Reshaping an antibody against a glyoxalase-like protein

We begin with an aspartate on a helix of our target, a glyoxalase-like domain-containing protein, where two arginines of an antibody Fv converge. Nobody has measured binding here; every structure and outcome is a computed prediction.

Target: MTKIIKLFKFGGKIMSETKNDKDFSIRICSIVIDCKDANTLADFYANLLGWQKHADNPEWISVRKPGIYPFLLFQEEAYYKAPVWPDTPNEQQKSIHFDFAVSDVKKAIHHAIDCGATVAPVQFSEDWTVMIDPAGHPFCICQG

Starting antibody: VH: EVQLVESGGGLIQPGGSLRLSCAASGLTEGLLRMSWVRQAPGKGLEWVSVIVTDELLDYADSVKGRFTISRDNSKNTLYLQMNSLRAEDTAVYYCARLRYEFESWGQGTLVTVSS VL: DIQMTQSPSSLSASVGDRVTITCQASQDVMFLFNWYQQKPGKAPKLLIYDIDTLHTGVPSRFSGSGSGTDFTFTISSLQPEDIATYYCQQTFSPPKTFGQGTRLEIK

Backbone model:
Amino acid sequence: MTKIIKLFKFGGKIMSETKNDKDFSIRICSIVIDCKDANTLADFYANLLGWQKHADNPEWISVRKPGIYPFLLFQEEAYYKAPVWPDTPNEQQKSIHFDFAVSDVKKAIHHAIDCGATVAPVQFSEDWTVMIDPAGHPFCICQG
Amino acid sequence: EVQLVESGGGLIQPGGSLRLSCAASGLTEGLLRMSWVRQAPGKGLEWVSVIVTDELLDYADSVKGRFTISRDNSKNTLYLQMNSLRAEDTAVYYCARLRYEFESWGQGTLVTVSS
Amino acid sequence: DIQMTQSPSSLSASVGDRVTITCQASQDVMFLFNWYQQKPGKAPKLLIYDIDTLHTGVPSRFSGSGSGTDFTFTISSLQPEDIATYYCQQTFSPPKTFGQGTRLEIK
Repeated sequence: MTKIIKLFKFGGKIMSETKNDKDFSIRICSIVIDCKDANTLADFYANLLGWQKHADNPEWISVRKPGIYPFLLFQEEAYYKAPVWPDTPNEQQKSIHFDFAVSDVKKAIHHAIDCGATVAPVQFSEDWTVMIDPAGHPFCICQG
Repeated sequence: EVQLVESGGGLIQPGGSLRLSCAASGLTEGLLRMSWVRQAPGKGLEWVSVIVTDELLDYADSVKGRFTISRDNSKNTLYLQMNSLRAEDTAVYYCARLRYEFESWGQGTLVTVSS
Repeated sequence: DIQMTQSPSSLSASVGDRVTITCQASQDVMFLFNWYQQKPGKAPKLLIYDIDTLHTGVPSRFSGSGSGTDFTFTISSLQPEDIATYYCQQTFSPPKTFGQGTRLEIK
């Protein structure tokens, strides 16, 4: 049985500005997504989220929205191999994935398909829908 | 109101080539996610191809390697280049914007492949 | 490819009759399932999307139901203008396959 790890999300409320007692600060500035074709994958997420694509760095293409972190960075890997869905021993394993909370699941699934995603052929939950992005990464759409 | 008008159909011999055009008007989002669907005389509907972006596109197995979908966003025109045509490619070809709630179809253009 | 099998291939019914057409997908297609109407010489027209949602302007005598692999299209009271061929379609997995069609005629 394939299990999708869901990341906790903050509720609709931003935490108050609680200071850490550490001597430094830490934040997630970006998430790097490996792929074979960064331009195609960046176009998909830019269209999916309605965010801006920036191709001004030779090492990656970014997708971002002003004031929103983390940025999505798409990095071409020469030996990229798409994950196998569902989990299969000795095949390329999935790793970190996106969970997208949406206001309307059916509309979001249609929108993702229109942008270039496919619905994963095997589904394990009624609470979320597994989609496959153009690079083969699984991601989830769930009711927010 | 979205309107789609196909052109370029006609009679062609097997092995020949033909390019279909689909002129679009009334689009608010351009030619994002456009499709070709065909219907052989007296037969059912068969999906042929889709283009989402210039680099993100797909084809039915029956036409893969012979047909090429493309678009020119500056002219709001979708194309289907058909090479190595066979008798079984004889059909009315529709361009379509298969966007469930906002779906639109052209009137179709007939392609006949015969000796 | 997902195969879509409609039943019956053709039928005749009288005005006012309840008409039912079924469609079976070769695998689960979730809610990504549509019904089309095509009148002679015309392009197909989307009637119902997402199993049971009527497209804008479609009369309420048309309805859809089902889940998974088994789907049903119903005309509650057949009208003369409903003469057409009806197609089911899945949009779950490329290629977006259609059923073979059901030709509906008035007796």

Numbering runs sequentially along each chain. Antibody residues are labelled heavy or light, and unlabelled ones belong to the target. Our aspartate is Asp114, paired with heavy Arg33 and heavy Arg99. Nearby, His110 meets heavy Tyr100 and light Asp50, while hydrophobic light-chain residues cover Ile109, Ile113, Val119 and Pro121. A script picks the mutations, and each mutant is compared with the current lead, initially this antibody.

1. We start with phenylalanine in place of heavy Leu98, which grazes Asp114, and valine in place of light Leu32, which rests on Ile109 and Ile113. Predicted binding deteriorates sharply. No reliable pose emerges, so we cannot apportion blame.

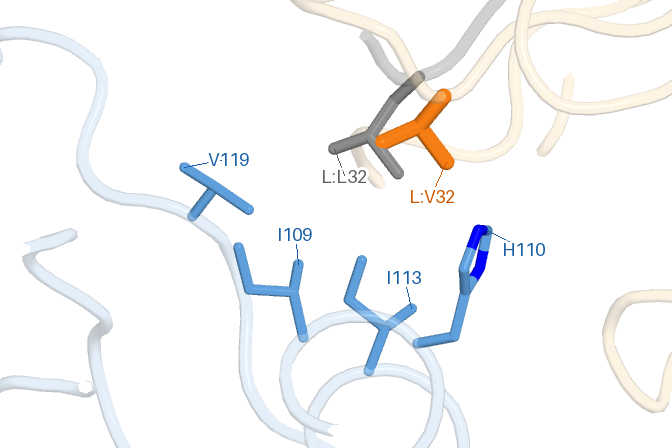
Valine in place of light Leu32, near Ile109 and Ile113 (old side chain gray, new orange, target blue). Here and below, any dashes link polar atoms that lie close in one sampled model; only those that persist from model to model count as bonds in the text.

2. Next comes glycine in place of light Thr91, which brushes Ile113. The prediction marks this as probably neutral, and we leave it aside. Glycine makes no lasting contact, and the heavy chain loses some packing and a salt bridge.

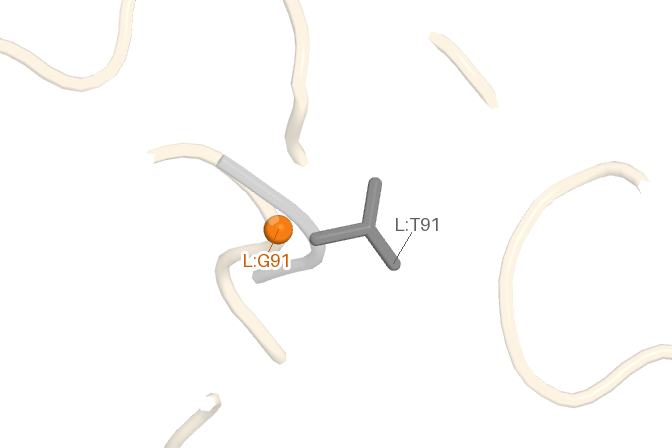
Glycine in place of light Thr91.

3. Glycine in place of light Thr91 returns, with isoleucine in place of light Lys96, which has no stable target contact. Predicted affinity improves, making this the current lead. Glycine skims Ile113, isoleucine makes no steady contact, and heavy Arg33 loses its salt bridge. Since glycine alone is neutral, isoleucine probably matters, alone or in combination, but the contacts don't explain how.

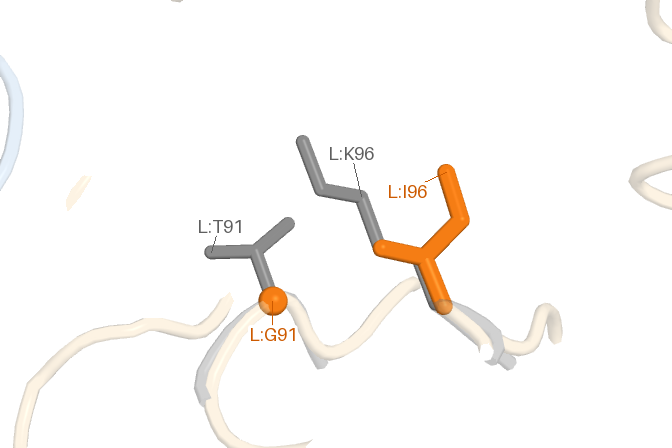
Glycine and isoleucine in place of light Thr91 and light Lys96.

4. Now we put isoleucine in place of heavy Val52, which touches Cys115, and threonine in place of heavy Glu55, which lies near Asp43. According to the prediction, this mutant binds better, so both mutations carry forward. Isoleucine spans Cys115 and Gly116, and threonine hydrogen-bonds to Thr40. Fuller packing, the hydrogen bond and relief of repulsion between acids could each contribute.

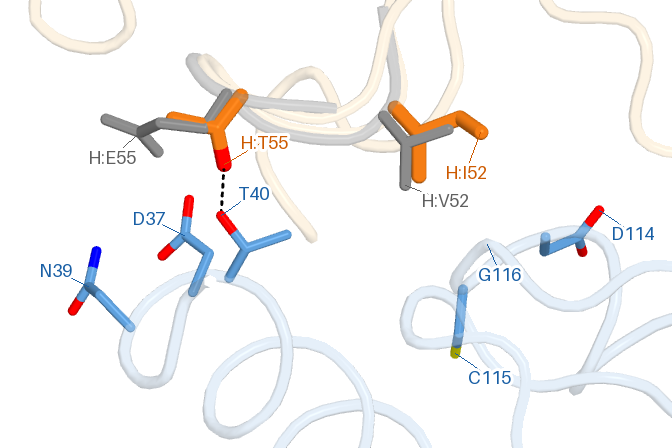
Isoleucine and threonine in place of heavy Val52 and heavy Glu55, near Thr40, Cys115 and Gly116.

5. Consider glycine in place of heavy Tyr100, which leans on His110. The computed verdict is essentially unchanged binding, and the current lead stays. The ring's contact disappears, yet seems dispensable in this setting.

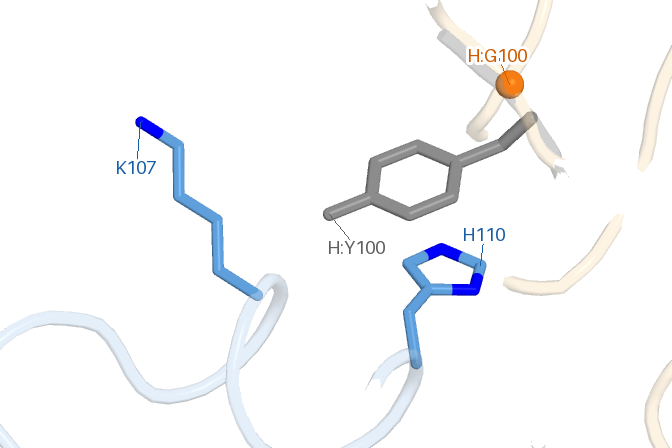
Glycine in place of heavy Tyr100, near Lys107 and His110.

6. This mutant has serine in place of heavy Arg99, Asp114's salt-bridge partner, and phenylalanine in place of heavy Tyr100, against His110. Modelled binding remains comparable, and neither is kept. Phenylalanine still covers His110 while serine hardly reaches Asp114, suggesting that neither the tyrosine hydroxyl nor this salt bridge is essential.

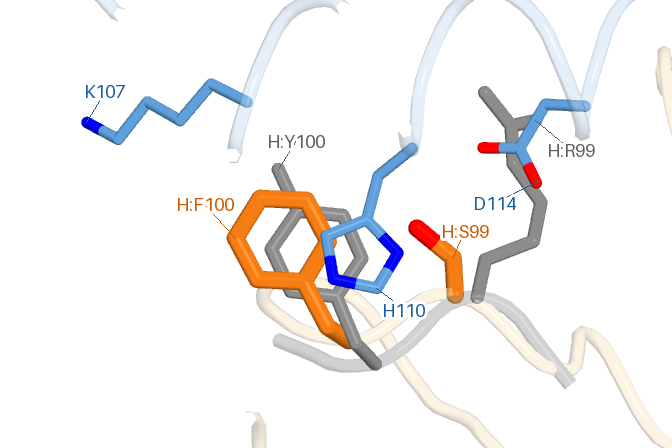
Serine and phenylalanine in place of heavy Arg99 and heavy Tyr100, near His110 and Asp114.

7. Here we have threonine in place of heavy Leu32, which brushes Asn47 and Asp114, and serine in place of heavy Arg33, which lies against Ile113 and Asp114 and hydrogen-bonds to Ile113's backbone. The prediction reads as a probably worse binder. Threonine grazes Asp114 and serine hydrogen-bonds to it, but the backbone bond and heavy Arg99's salt bridge vanish. Serine may be too short to substitute, though threonine could share the blame.

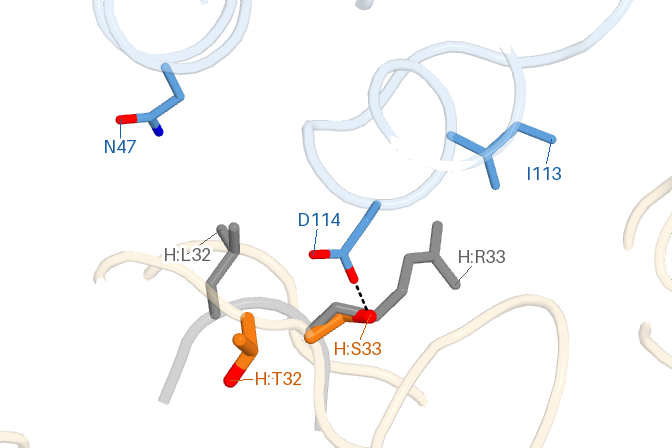
Threonine and serine in place of heavy Leu32 and heavy Arg33, near Asn47, Ile113 and Asp114.

8. Take proline in place of that same heavy Leu32, with aspartate in place of heavy Glu101, which just reaches Lys107. Predicted affinity holds level, and the current lead stays. Neither newcomer keeps a target contact, so the original light touches probably contribute little.

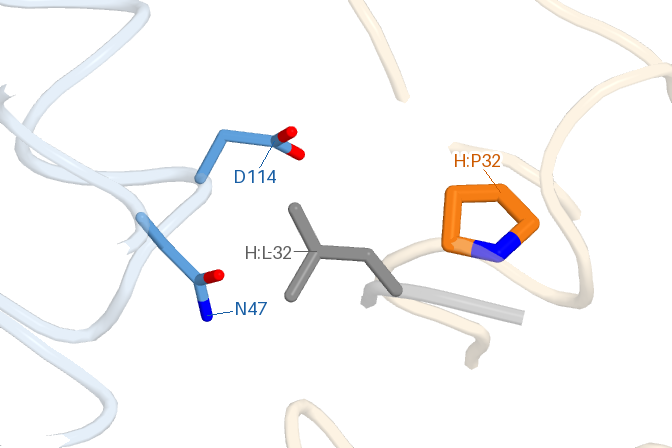
Proline in place of heavy Leu32, near Asn47 and Asp114.

9. Next is tyrosine in place of heavy Arg99, which lies against Asp114 and pairs with its charge. The mutant is predicted to bind better and becomes the current lead. Tyrosine contacts both His110 and Asp114, and heavy Leu32 settles onto Asn47, Asp114 and Cys115, although some packing on Ile113 and Gly116 goes. A ring may seat these loops better than a flexible arginine does.

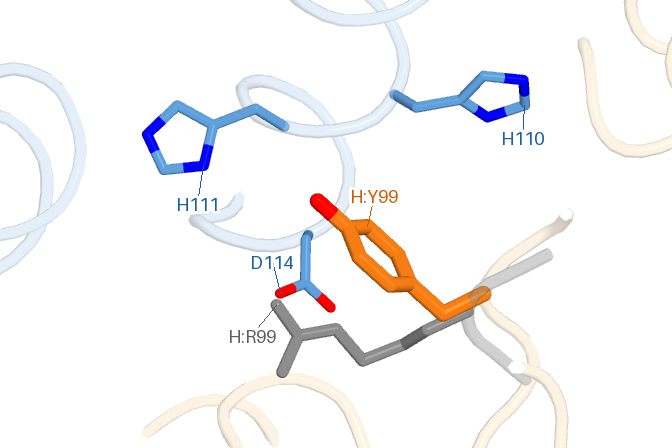
Tyrosine in place of heavy Arg99, near His110, His111 and Asp114.

10. We follow with histidine in place of heavy Tyr99, which spans His110 and Asp114. The verdict is little change in predicted binding, so tyrosine stays. Histidine only skims Asp114, heavy Arg97 loses its salt bridge there, and heavy Tyr100 picks up Lys107. Perhaps having a ring matters more than its exact contacts.

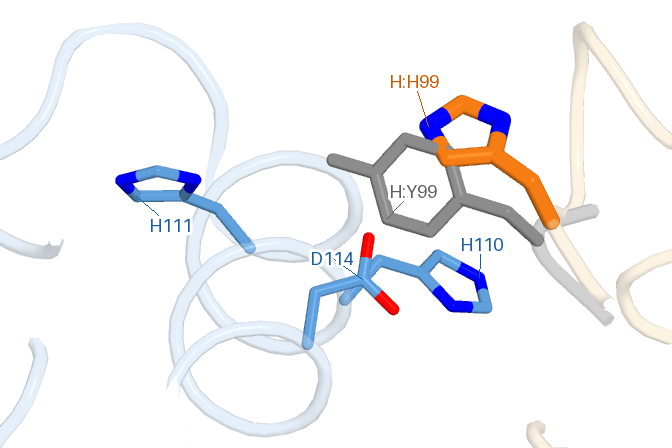
Histidine in place of heavy Tyr99, near His110, His111 and Asp114.

11. Now comes arginine in place of heavy Leu32, which nestles against Asn47, Asp114 and Cys115. Computed binding remains comparable, and leucine stays. Arginine merely brushes Asn47 and Asp114, so close packing here appears optional.

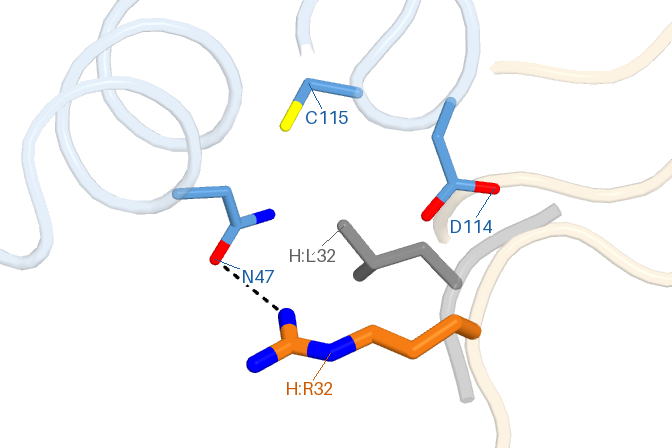
Arginine in place of heavy Leu32, near Asn47, Asp114 and Cys115.

12. We pair valine in place of heavy Leu56, which covers Thr40 and Pro134, with isoleucine in place of heavy Tyr99, on His110 and Asp114. By the prediction, this is probably a far worse binder. Valine scarcely reaches Thr40, isoleucine holds only Asp114, and heavy Arg97's salt bridge breaks. Lost contacts plausibly outweigh a new bridge from heavy Glu101 to Lys107, though we cannot separate the mutations.

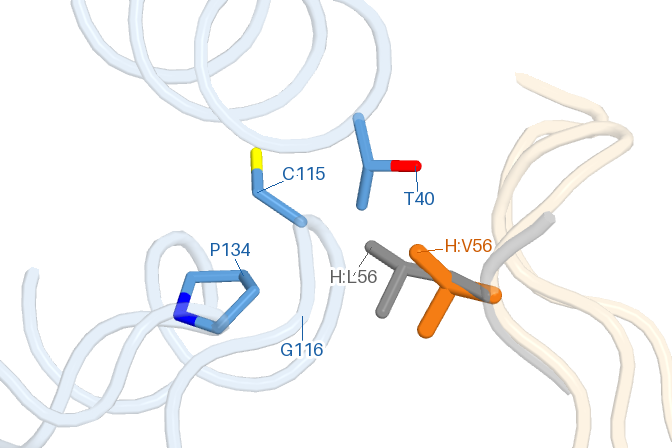
Valine in place of heavy Leu56, near Thr40 and Pro134.

13. This mutant carries serine in place of heavy Thr55, hydrogen-bonded to Thr40, and tyrosine in place of light Phe92, resting on Val119 and Pro121. Predicted affinity falls steeply. Serine keeps the bond, while tyrosine stays on Val119 and trades Pro121 packing for hydrogen bonds to the backbone of Ala120 and Pro121. Heavy Tyr99 leaves His110. Burying a hydroxyl may cost more than it returns, but either mutation could be responsible.

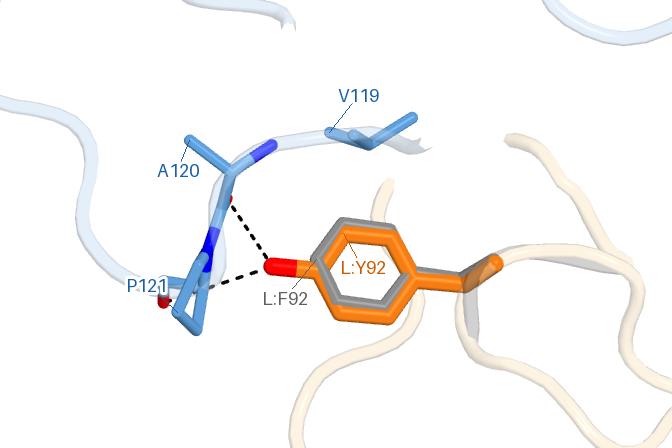
Tyrosine in place of light Phe92, near Val119, Ala120 and Pro121.

14. Consider proline in place of heavy Thr55, Thr40's partner, and isoleucine in place of light Phe31, which lies across Lys106 and Ile109. According to the prediction, binding is far worse. Proline touches Thr40 without a hydrogen bond, isoleucine reaches only Lys106, and heavy Tyr99 slips off His110. Any of these losses might matter.

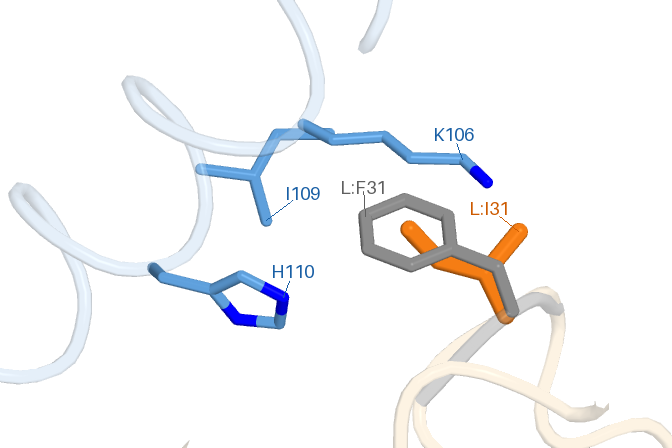
Isoleucine in place of light Phe31, near Lys106 and Ile109.

15. Here we put valine in place of heavy Ile52, on Cys115, and arginine in place of heavy Tyr100, on His110. The computed verdict is reduced binding. Both contacts survive and arginine adds Lys107, while heavy Leu32 loses its packing on Asn47. The contacts offer no clear explanation, although a positive charge beside lysine may be unwelcome.

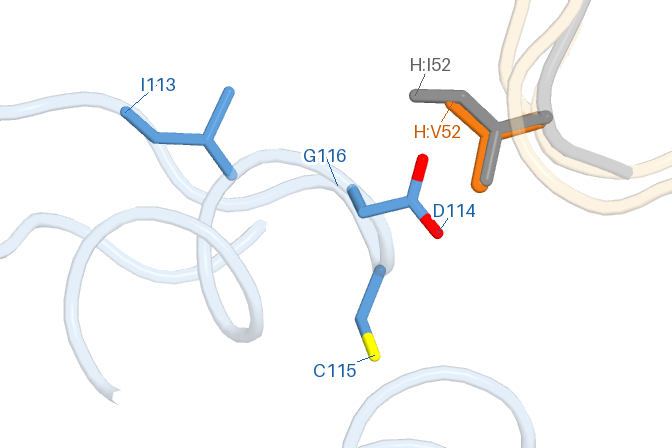
Valine in place of heavy Ile52, near Cys115 and Gly116.

16. We revisit glycine in place of heavy Tyr100, which still leans on His110. Predicted binding deteriorates greatly. That contact goes, along with heavy Leu32's packing on Asn47, Asp114 and Cys115. The same mutation is neutral alongside heavy Arg99, so the arrangement with heavy Tyr99 seems to depend on the neighbouring side chain.

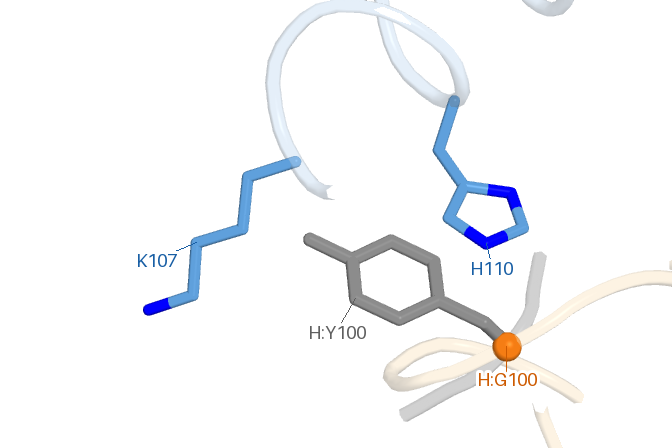
Glycine in place of heavy Tyr100, near Lys107 and His110.

17. Take phenylalanine in place of light Leu32, which sits on Ile113. The prediction points to a much worse binder. The ring reaches Ile109, His110, Ile113 and Val119, but heavy Tyr99 loses His110. Extra bulk may disturb the fit even as it adds contacts.

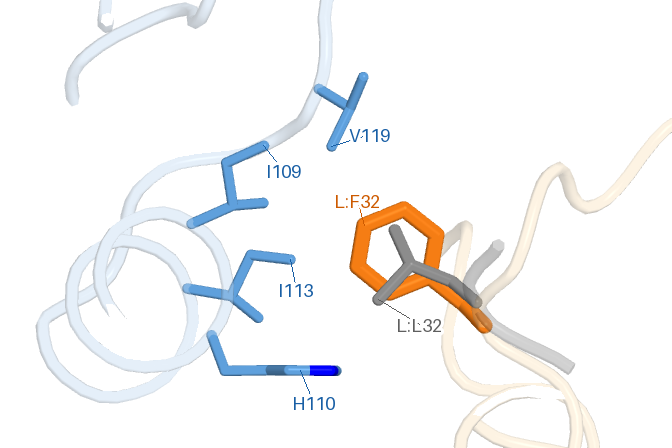
Phenylalanine in place of light Leu32, near Ile109, His110, Ile113 and Val119.

The best design is therefore mutant 9, predicted to bind far better than the start, with a confidently modelled interface. It carries heavy Ile52, heavy Thr55, heavy Tyr99, light Gly91 and light Ile96.

Final antibody: VH: EVQLVESGGGLIQPGGSLRLSCAASGLTEGLLRMSWVRQAPGKGLEWVSVIITDTLLDYADSVKGRFTISRDNSKNTLYLQMNSLRAEDTAVYYCARLYYEFESWGQGTLVTVSS VL: DIQMTQSPSSLSASVGDRVTITCQASQDVMFLFNWYQQKPGKAPKLLIYDIDTLHTGVPSRFSGSGSGTDFTFTISSLQPEDIATYYCQQGFSPPITFGQGTRLEIK

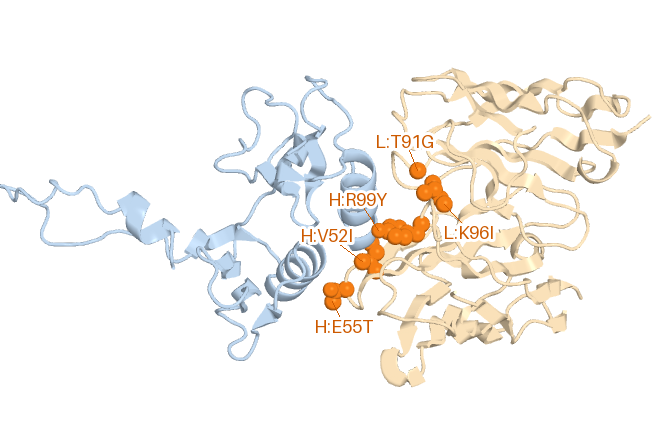
The final complex, target pale blue and antibody pale orange, with mutated side chains as orange spheres.

So what does this target want? The predictions favor enclosing its helix from His110 to Asp114. That means rings at heavy 99 and heavy 100, heavy Arg33 reaching Ile113's backbone, and a moderately sized leucine at light 32. Heavy Arg97 and light Asp50 supply polar partners for Asp114 and His110, though neither is tested.

Around that core, the predictions favor hydrophobic heavy Ile52 and heavy Leu56, an uncharged hydrogen-bonding side chain at heavy 55, and phenylalanines at light 31 and light 92, all on evidence from paired mutations. Light Ile96 with light Gly91 helps despite scant target contact.

The predictions argue against an acid near Asp43, extra bulk at light 32, shortening the hydrophobic contacts, and stripping heavy Tyr100 once its neighbour is tyrosine. A mutation tolerated in one design needs checking again in the next.